Substitutions in a minibinder against Rrf1

The target is protein Rrf1 from Nitratidesulfovibrio vulgaris.

Target sequence: MPARILVVQEDPDIAAYLVSLFRQAGYKADAATEGPDAVEMVQASRPDVVFLDLALPQRWGPRFYSWMVTQPGCGNVPVVLVTDFAGLELMVPNAVGTVDKPFDPVLLLALVDRALATYAKGTPDTPDTTGAPAPDNR

Starting binder sequence: MSYEELYLEAFEKAVDLKKEMKRLKKYSKELFKKMKKKYYNLAKKYAERIEKEEEGVIEFIKELDKLYEEYQKELKKVLKKKKKKGILN

Predicted starting complex, target first:
Amino acid sequence: MPARILVVQEDPDIAAYLVSLFRQAGYKADAATEGPDAVEMVQASRPDVVFLDLALPQRWGPRFYSWMVTQPGCGNVPVVLVTDFAGLELMVPNAVGTVDKPFDPVLLLALVDRALATYAKGTPDTPDTTGAPAPDNR
Amino acid sequence: MSYEELYLEAFEKAVDLKKEMKRLKKYSKELFKKMKKKYYNLAKKYAERIEKEEEGVIEFIKELDKLYEEYQKELKKVLKKKKKKGILN
């Protein structure tokens, strides 16, 4: 089965671009432009890679990530941060890299390949979590 | 407040600081780059401690607050300077 990529990105044009790029490369890709939608997508199907813009409204970037890694099978899901601000990845243990505009499609696909190679499906979940309730939309 | 709640608060504050500092980019790319570097050095200094201990997270939060105060001071200086030139009202 093709790997599943979740894009969490407020800008719908960036989200659509990334989804289209990944789908053309043969991945299953979907996007959420708001935190609650991203939560629903993870609950419906576990992603293999997440592209995350931490600057979502209402602090949903940190809230979504911190929630997601508590979910069954998601403790080690690799994350690519969409950011121009060095150092934020130090607070994201699952981060495998960062990207910023303008996007180079060759580098984007290479990061996906690296993420999948690093976090093979046999990687264990974090056993000390039981799947926290989804954060409230505020 | 649990370790997990403090960590999330620190993470949220770091992201908020990034969002605020982007305003400097509009007015001074050099100052924006300087402030980004200050954040990076702070994050690197605390990286291991914030993963291990509650006290490290508390100290990191205090330092983020200090950096935010410095950012606000620098932004006010930039905006005051541009207002004098008639660029901003």
């Amino acid at each position: 089965m093709p790997a599943r990529i979740l894009v969490v990105q407020e800008d719908p044009d960036i989200a659509a671009y990334l989804v289209s790029l990944f789908r053309q490369a043969g991945y299953k890709a979907d996007a959420a432009t708001e935190g609650p939608d991203a939560v629903e997508m993870v609950q419906a199907s576990r992603p293999d890679v997440v592209f995350l813009d931490l600057a979502l409204p209402q602090r949903w970037g940190p809230r979504f990530y911190s929630w997601m890694v508590t979910q069954p099978g998601c403790g080690n899901v690799p994350v690519v941060l969409v950011t121009d601000f060095a150092g934020l990845e130090l607070m994201v243990p699952n981060a495998v890299g960062t990207v910023d505009k303008p996007f180079d499609p060759v580098l984007l696909l290479a990061l996906v390949d690296r993420a999948l190679a690093t976090y093979a499906k046999g990687t264990p979940d974090t056993p000390d979590t039981t799947g926290a309730p989804a954060p409230d939309n505020r | 407040m649990s370790y997990e709640e403090l960590y999330l608060e620190a993470f949220e504050k770091a992201v908020d600081l990034k969002k605020e500092m982007k305003r400097l980019k509009k007015y001074s790319k050099e100052l924006f780059k300087k402030m980004k570097k200050k954040y990076y050095n702070l994050a690197k200094k605390y990286a291991e401690r914030i993963e291990k201990e509650e006290e490290g997270v508390i100290e990191f939060i205090k330092e983020l607050d200090k950096l935010y105060e410095e950012y606000q001071k620098e932004l006010k200086k930039v905006l005051k300077k541009k207002k004098k030139k008639g660029i901003l009202n």

All structures and outcomes described here are computed predictions, and none has been tested in the laboratory.

The first variant makes Phe11Tyr/Asp16Glu/Lys19Ile in the binder's first helix. Phe11 sits among the target's Leu54, Pro62, Tyr65, Met91 and Val92, Asp16 forms a salt bridge with target Arg59, and Lys19 touches target Ala55. The model finds this variant far less likely to bind than the start and cannot place it confidently. A hydroxyl may be costly in that hydrophobic pocket, though the three substitutions are not separated.

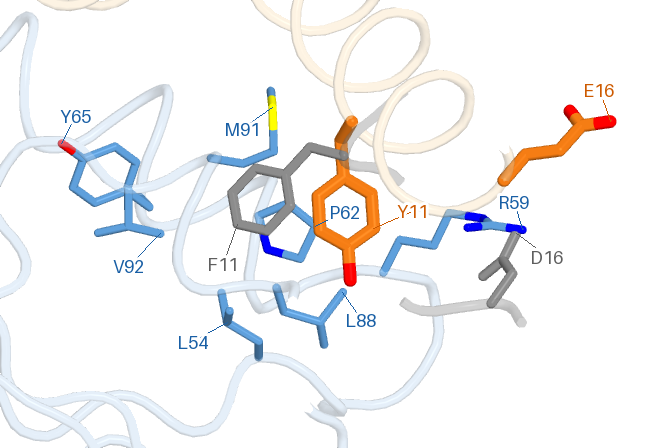
Phe11Tyr and Asp16Glu, old side chains gray and new ones orange, with target residues including Arg59, Tyr65 and Met91 in blue. These views use one predicted model apiece and draw its polar contacts as dashes; a bond that most other predictions lack is treated as absent in the text.

Lys36Met changes a second-helix lysine that hydrogen bonds to the target's Asp84 backbone and lies against its Phe85. Predicted binding becomes far less likely, so the start remains the working design. No reliable pose emerges, perhaps because methionine lacks a polar tip to engage the backbone of this target loop.

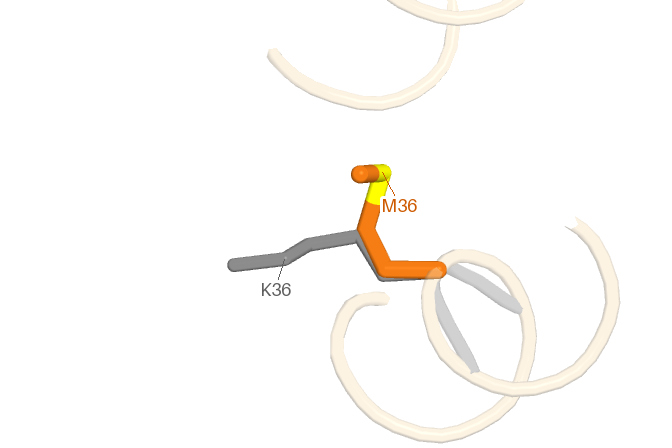
Lys36Met, with the earlier binder superimposed on the variant's pose.

Lys36Glu/Tyr39Phe/Ala47Arg alters the same lysine, a tyrosine resting on target Phe85, Gly87 and Leu88, and an alanine with no lasting contact. By the model, this variant is more likely to bind, and it becomes the working design. Glu36 touches target Phe85 and Ala86 and hydrogen bonds to the latter's backbone, Phe39 keeps the tyrosine's partners, and Arg47 reaches target Leu90, as binder Tyr40 now does too. A broader hold on this stretch may explain the gain, which belongs to the set as a whole.

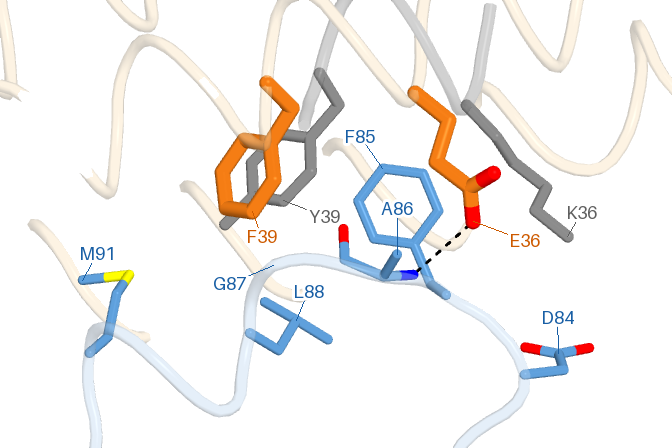
Tyr39Phe and Lys36Glu beside target Asp84 through Leu88.

Lys18Ala removes a first-helix salt bridge to target Asp84 and shortens a side chain touching target Phe85 and Leu88. The modelled likelihood of binding rises, and the substitution is kept. Alanine still meets both hydrophobic residues, suggesting that a small group fits here more comfortably than a long, charged one.

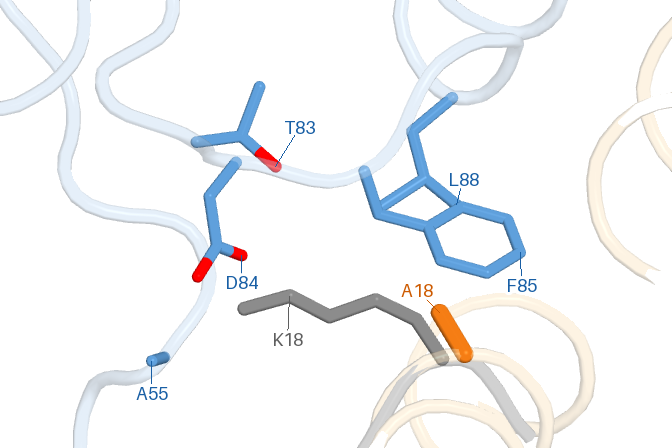
Lys18Ala near target Asp84, Phe85 and Leu88.

In Lys22His/Phe39Ile, the outgoing lysine pairs with target Asp84 and the phenylalanine covers target Phe85, Gly87 and Leu88. The variant is predicted to be far less likely to bind and is dropped. His22 hydrogen bonds to the same aspartate, while Ile39 retains only target Phe85. Losing the ring's broad coverage is a plausible cause, as is losing the salt bridge.

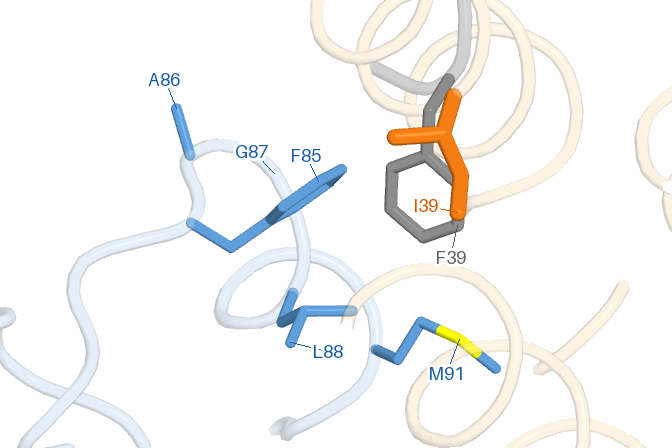
Phe39Ile with target Phe85, Gly87 and Leu88.

Ala18Ser/Arg47Ser places serines where the alanine meets target Phe85 and Leu88 and the arginine meets target Leu90. The model sees about the same chance of binding, and the working design stands. Ser18 keeps both partners while Ser47 only grazes the leucine, so the arginine's contact appears dispensable.

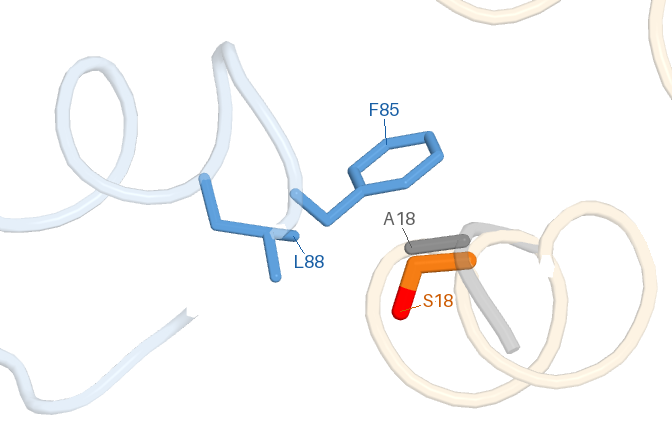
Ala18Ser against target Phe85 and Leu88.

Asp16Glu, now alone, lengthens an acidic side chain paired with target Arg59. Binding is predicted to be about as likely as before, and aspartate stays. Glutamate hardly reaches the arginine, which suggests that this salt bridge matters little and that the first variant suffered from its other substitutions.

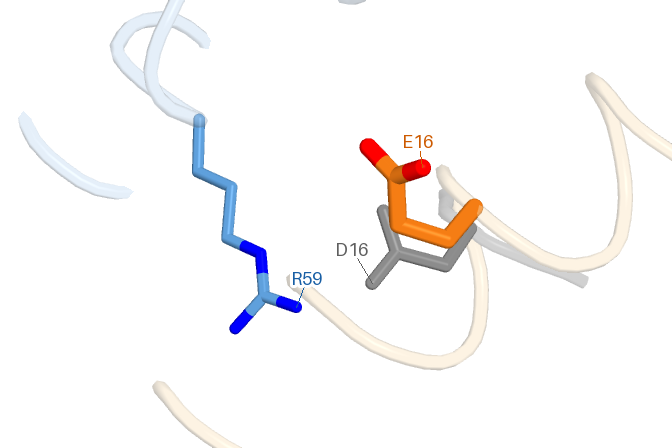
Asp16Glu beside target Arg59.

Tyr7Lys/Phe32Val/Ile50Gly replaces a tyrosine that lies on target Tyr65 and hydrogen bonds to the target's Met91 backbone, a phenylalanine touching target Phe85, and an isoleucine with no stable partner on the target. The model rates the result less likely to bind, and it is set aside. None of the new residues holds a target contact. The lost aromatic packing may be responsible, and glycine could also loosen the second helix.

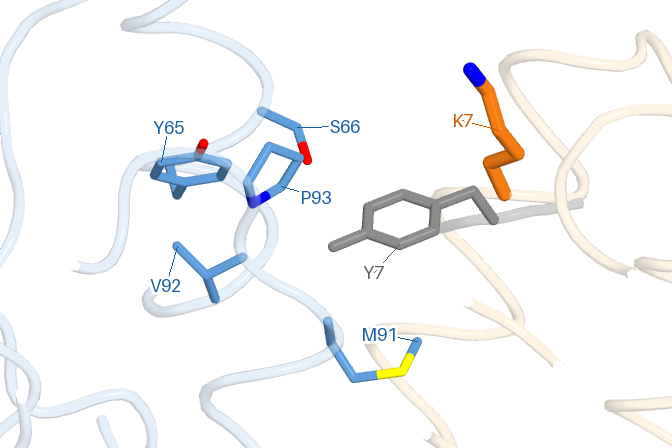
Tyr7Lys near target Tyr65, Ser66 and Met91.

Ala43Phe enlarges a second-helix residue that touches target Leu90. This lowers the computed likelihood of binding, so alanine remains. The ring reaches target Met91 as well, but binder Phe11, Ala14 and Tyr40 lose target Tyr65, Met91 and Ala86, respectively. The added bulk probably displaces neighbouring packing.

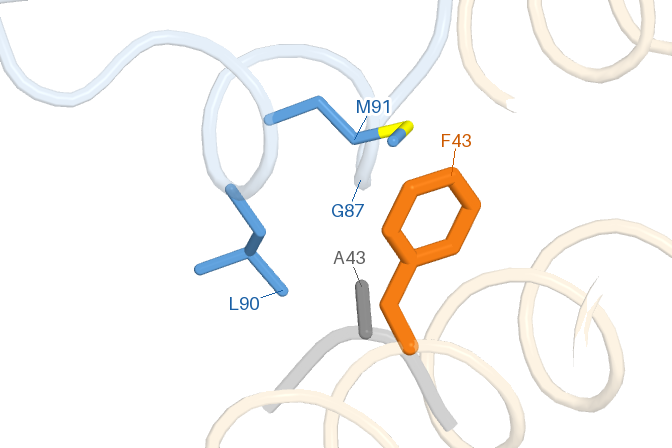
Ala43Phe with target Gly87, Leu90 and Met91.

Tyr7Trp exchanges the tyrosine at target Tyr65 and the Met91 backbone for a larger aromatic residue. The predicted chance of binding is essentially unchanged, and tyrosine is retained. Tryptophan lies against target Tyr65 and Ser66 without the hydrogen bond, so its wider surface may compensate.

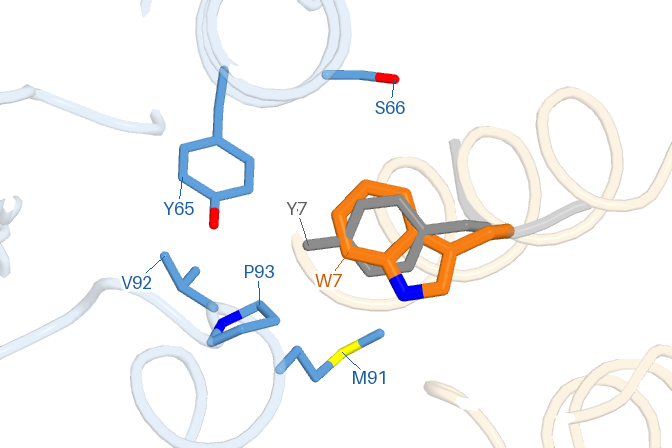
Tyr7Trp beside target Tyr65, Ser66 and Met91.

Tyr7Asn/Val15Ile/Lys22Tyr changes that tyrosine again, along with a valine on target Pro62 and the lysine paired with target Asp84. The variant comes out less likely to bind in the model and is not kept. Asn7 makes no lasting contact, Ile15 adds target Leu54, and Tyr22 hydrogen bonds to the aspartate. Losing the ring at position 7 or the charge at 22 may outweigh the added packing.

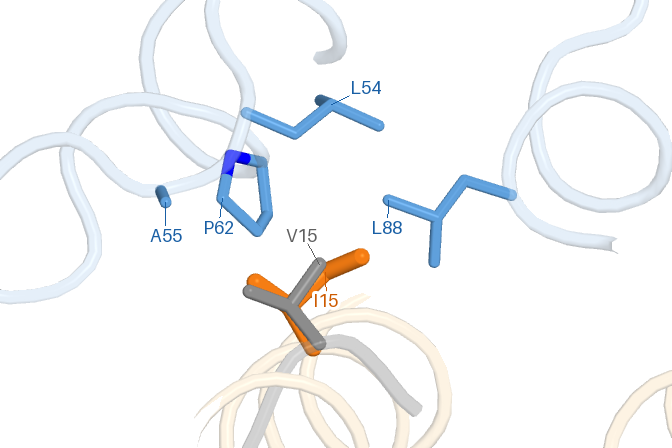
Val15Ile among target Leu54, Ala55, Pro62 and Leu88.

Val15Ile/Phe32Trp/Tyr40Val involves the same valine, the phenylalanine on target Phe85, and a tyrosine spanning target Ala86, Gly87 and Leu90. Binding is far less likely by the model, leaving the working design unchanged. Ile15 gains target Leu54 and Leu88, but Trp32 only brushes the target and Val40 keeps just target Ala86. Binder Phe11 and Ala14 also lose target Met91. Poorer coverage of the loop and adjoining helix seems the likeliest cause.

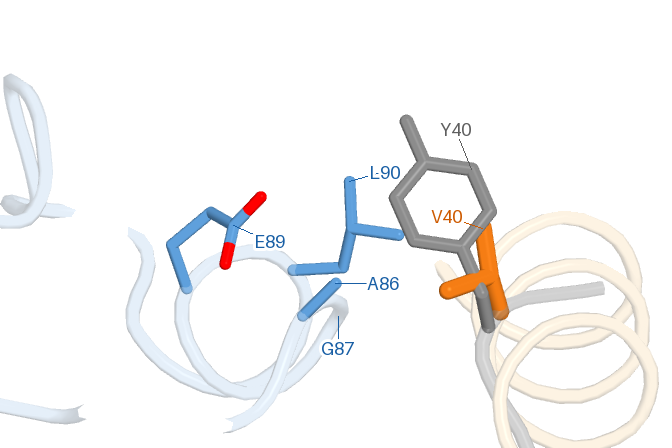
Tyr40Val with target Ala86, Gly87 and Leu90.

Ala18Ser/Arg47Ala returns to the alanine on target Phe85 and Leu88 and the arginine on target Leu90. The model judges it about equally likely to bind, and it is not adopted. Ser18 touches only the phenylalanine and Ala47 scarcely meets target Leu90, again suggesting that a long side chain is optional at 47.

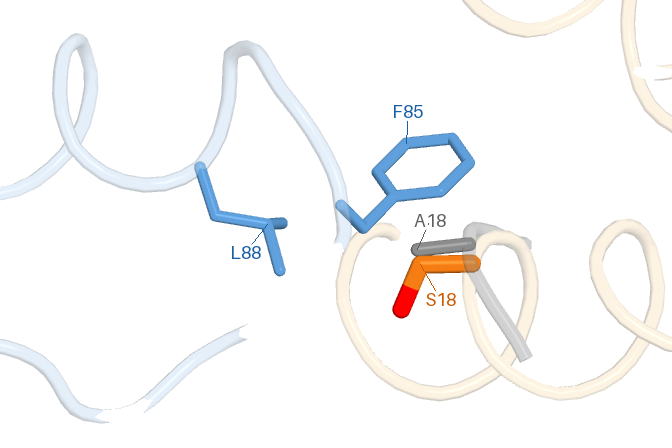
Ala18Ser near target Phe85 and Leu88.

Phe11Leu/Leu24Tyr changes the ring seated among target Leu54, Pro62, Tyr65, Met91 and Val92, plus a first-helix leucine with no regular target contact. Predicted binding becomes slightly more likely, and both substitutions enter the working design. Leu11 keeps target Leu54, Pro62 and Met91, Tyr24 stays off the target, and binder Phe39 gains target Met91. Leucine may let the helices settle differently, but the contacts do not clearly explain the gain.

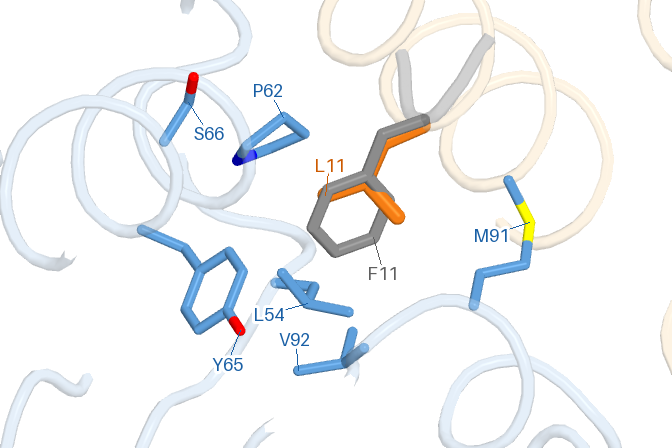
Phe11Leu among target Leu54, Pro62, Tyr65 and Met91.

Asp16Glu/Met21Val/Glu51Met alters residues that contact target Arg59, Phe85 and Pro93, respectively. The computed likelihood of binding holds about level, so nothing is carried forward. Val21 keeps its partner and Met51 spreads over target Met91, Val92 and Pro93, while binder positions 12 and 16 lose their salt bridges to the arginine. Gains and losses may cancel.

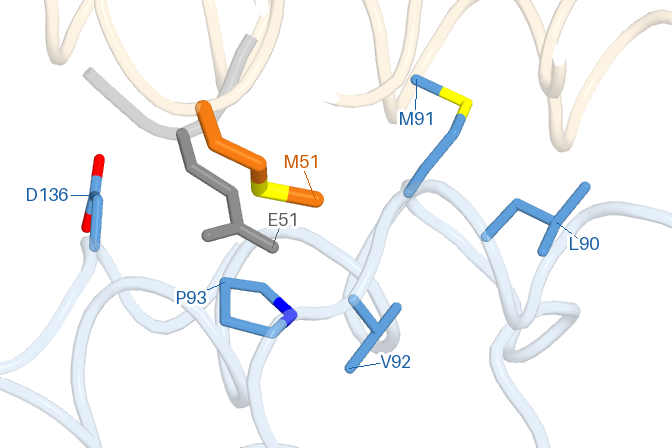
Glu51Met beside target Met91, Val92 and Pro93.

Tyr7Val/Tyr40Phe/Lys52Asn replaces the tyrosine at target Tyr65 and Met91, the tyrosine over target Ala86, Gly87 and Leu90, and a lysine with no stable contact. The model makes this variant slightly less likely to bind, and it is dropped. Phe40 preserves the packing, whereas neither Val7 nor Asn52 engages the target, making position 7 the likelier source of the small loss.

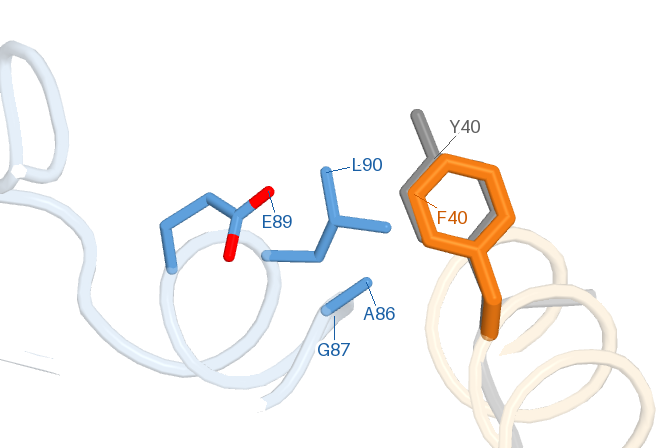
Tyr40Phe against target Ala86, Gly87 and Leu90.

Glu9Ile/Glu51Gly removes one glutamate with no lasting contact and another resting on target Pro93. Binding is neither clearly more nor less likely in the model, and both glutamates stay. Ile9 remains off the target and Gly51 only skims target Pro93 and Ala132, while binder Glu12 loses its salt bridge to target Arg59. The lost interactions appear to contribute little.

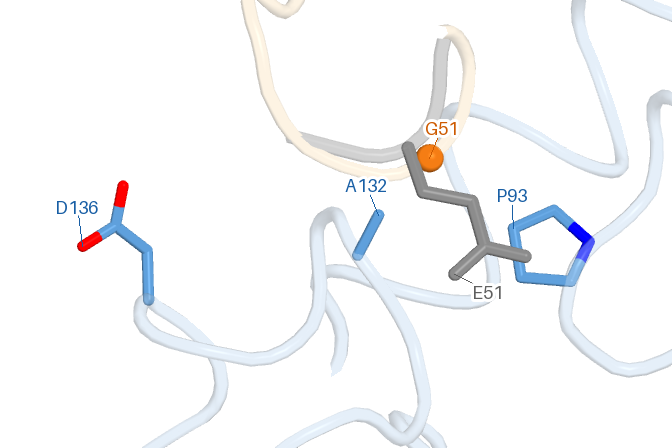
Glu51Gly with target Pro93, Ala132 and Asp136.

The best design overall carries Phe11Leu/Lys18Ala/Leu24Tyr/Lys36Glu/Tyr39Phe/Ala47Arg. By the model it is far more likely to bind than the start, and its interface is confidently predicted.

Its sequence is: MSYEELYLEALEKAVDLAKEMKRYKKYSKELFKKMEKKFYNLAKKYRERIEKEEEGVIEFIKELDKLYEEYQKELKKVLKKKKKKGILN

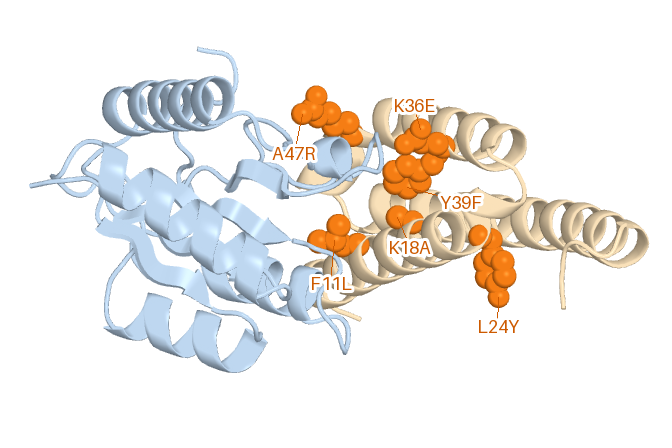
The whole complex, with the target pale blue, the binder pale orange and side chains that differ from the start as orange spheres.

The predictions favor a binder that covers the target from Asp84 to Met91 and fills the neighbouring hydrophobic patch at Leu54 and Pro62. On the binder, that means aromatic rings at 7, 32, 39 and 40, hydrophobic residues such as Leu11 and Val15, and probably Lys22 opposite the target's aspartate, although these preferences rest mostly on combined substitutions. Single substitutions favor alanine over lysine at 18 and over phenylalanine at 43. Position 36 appears to need a polar side chain that can hydrogen bond to the target loop's backbone, with either charge tolerated.

Binder positions 16, 47 and 51 are forgiving, and salt bridges to target Arg59 seem to add little. The predictions argue against methionine at 36, bulk at 43, trading interface rings for smaller side chains and, less certainly, tyrosine at 11.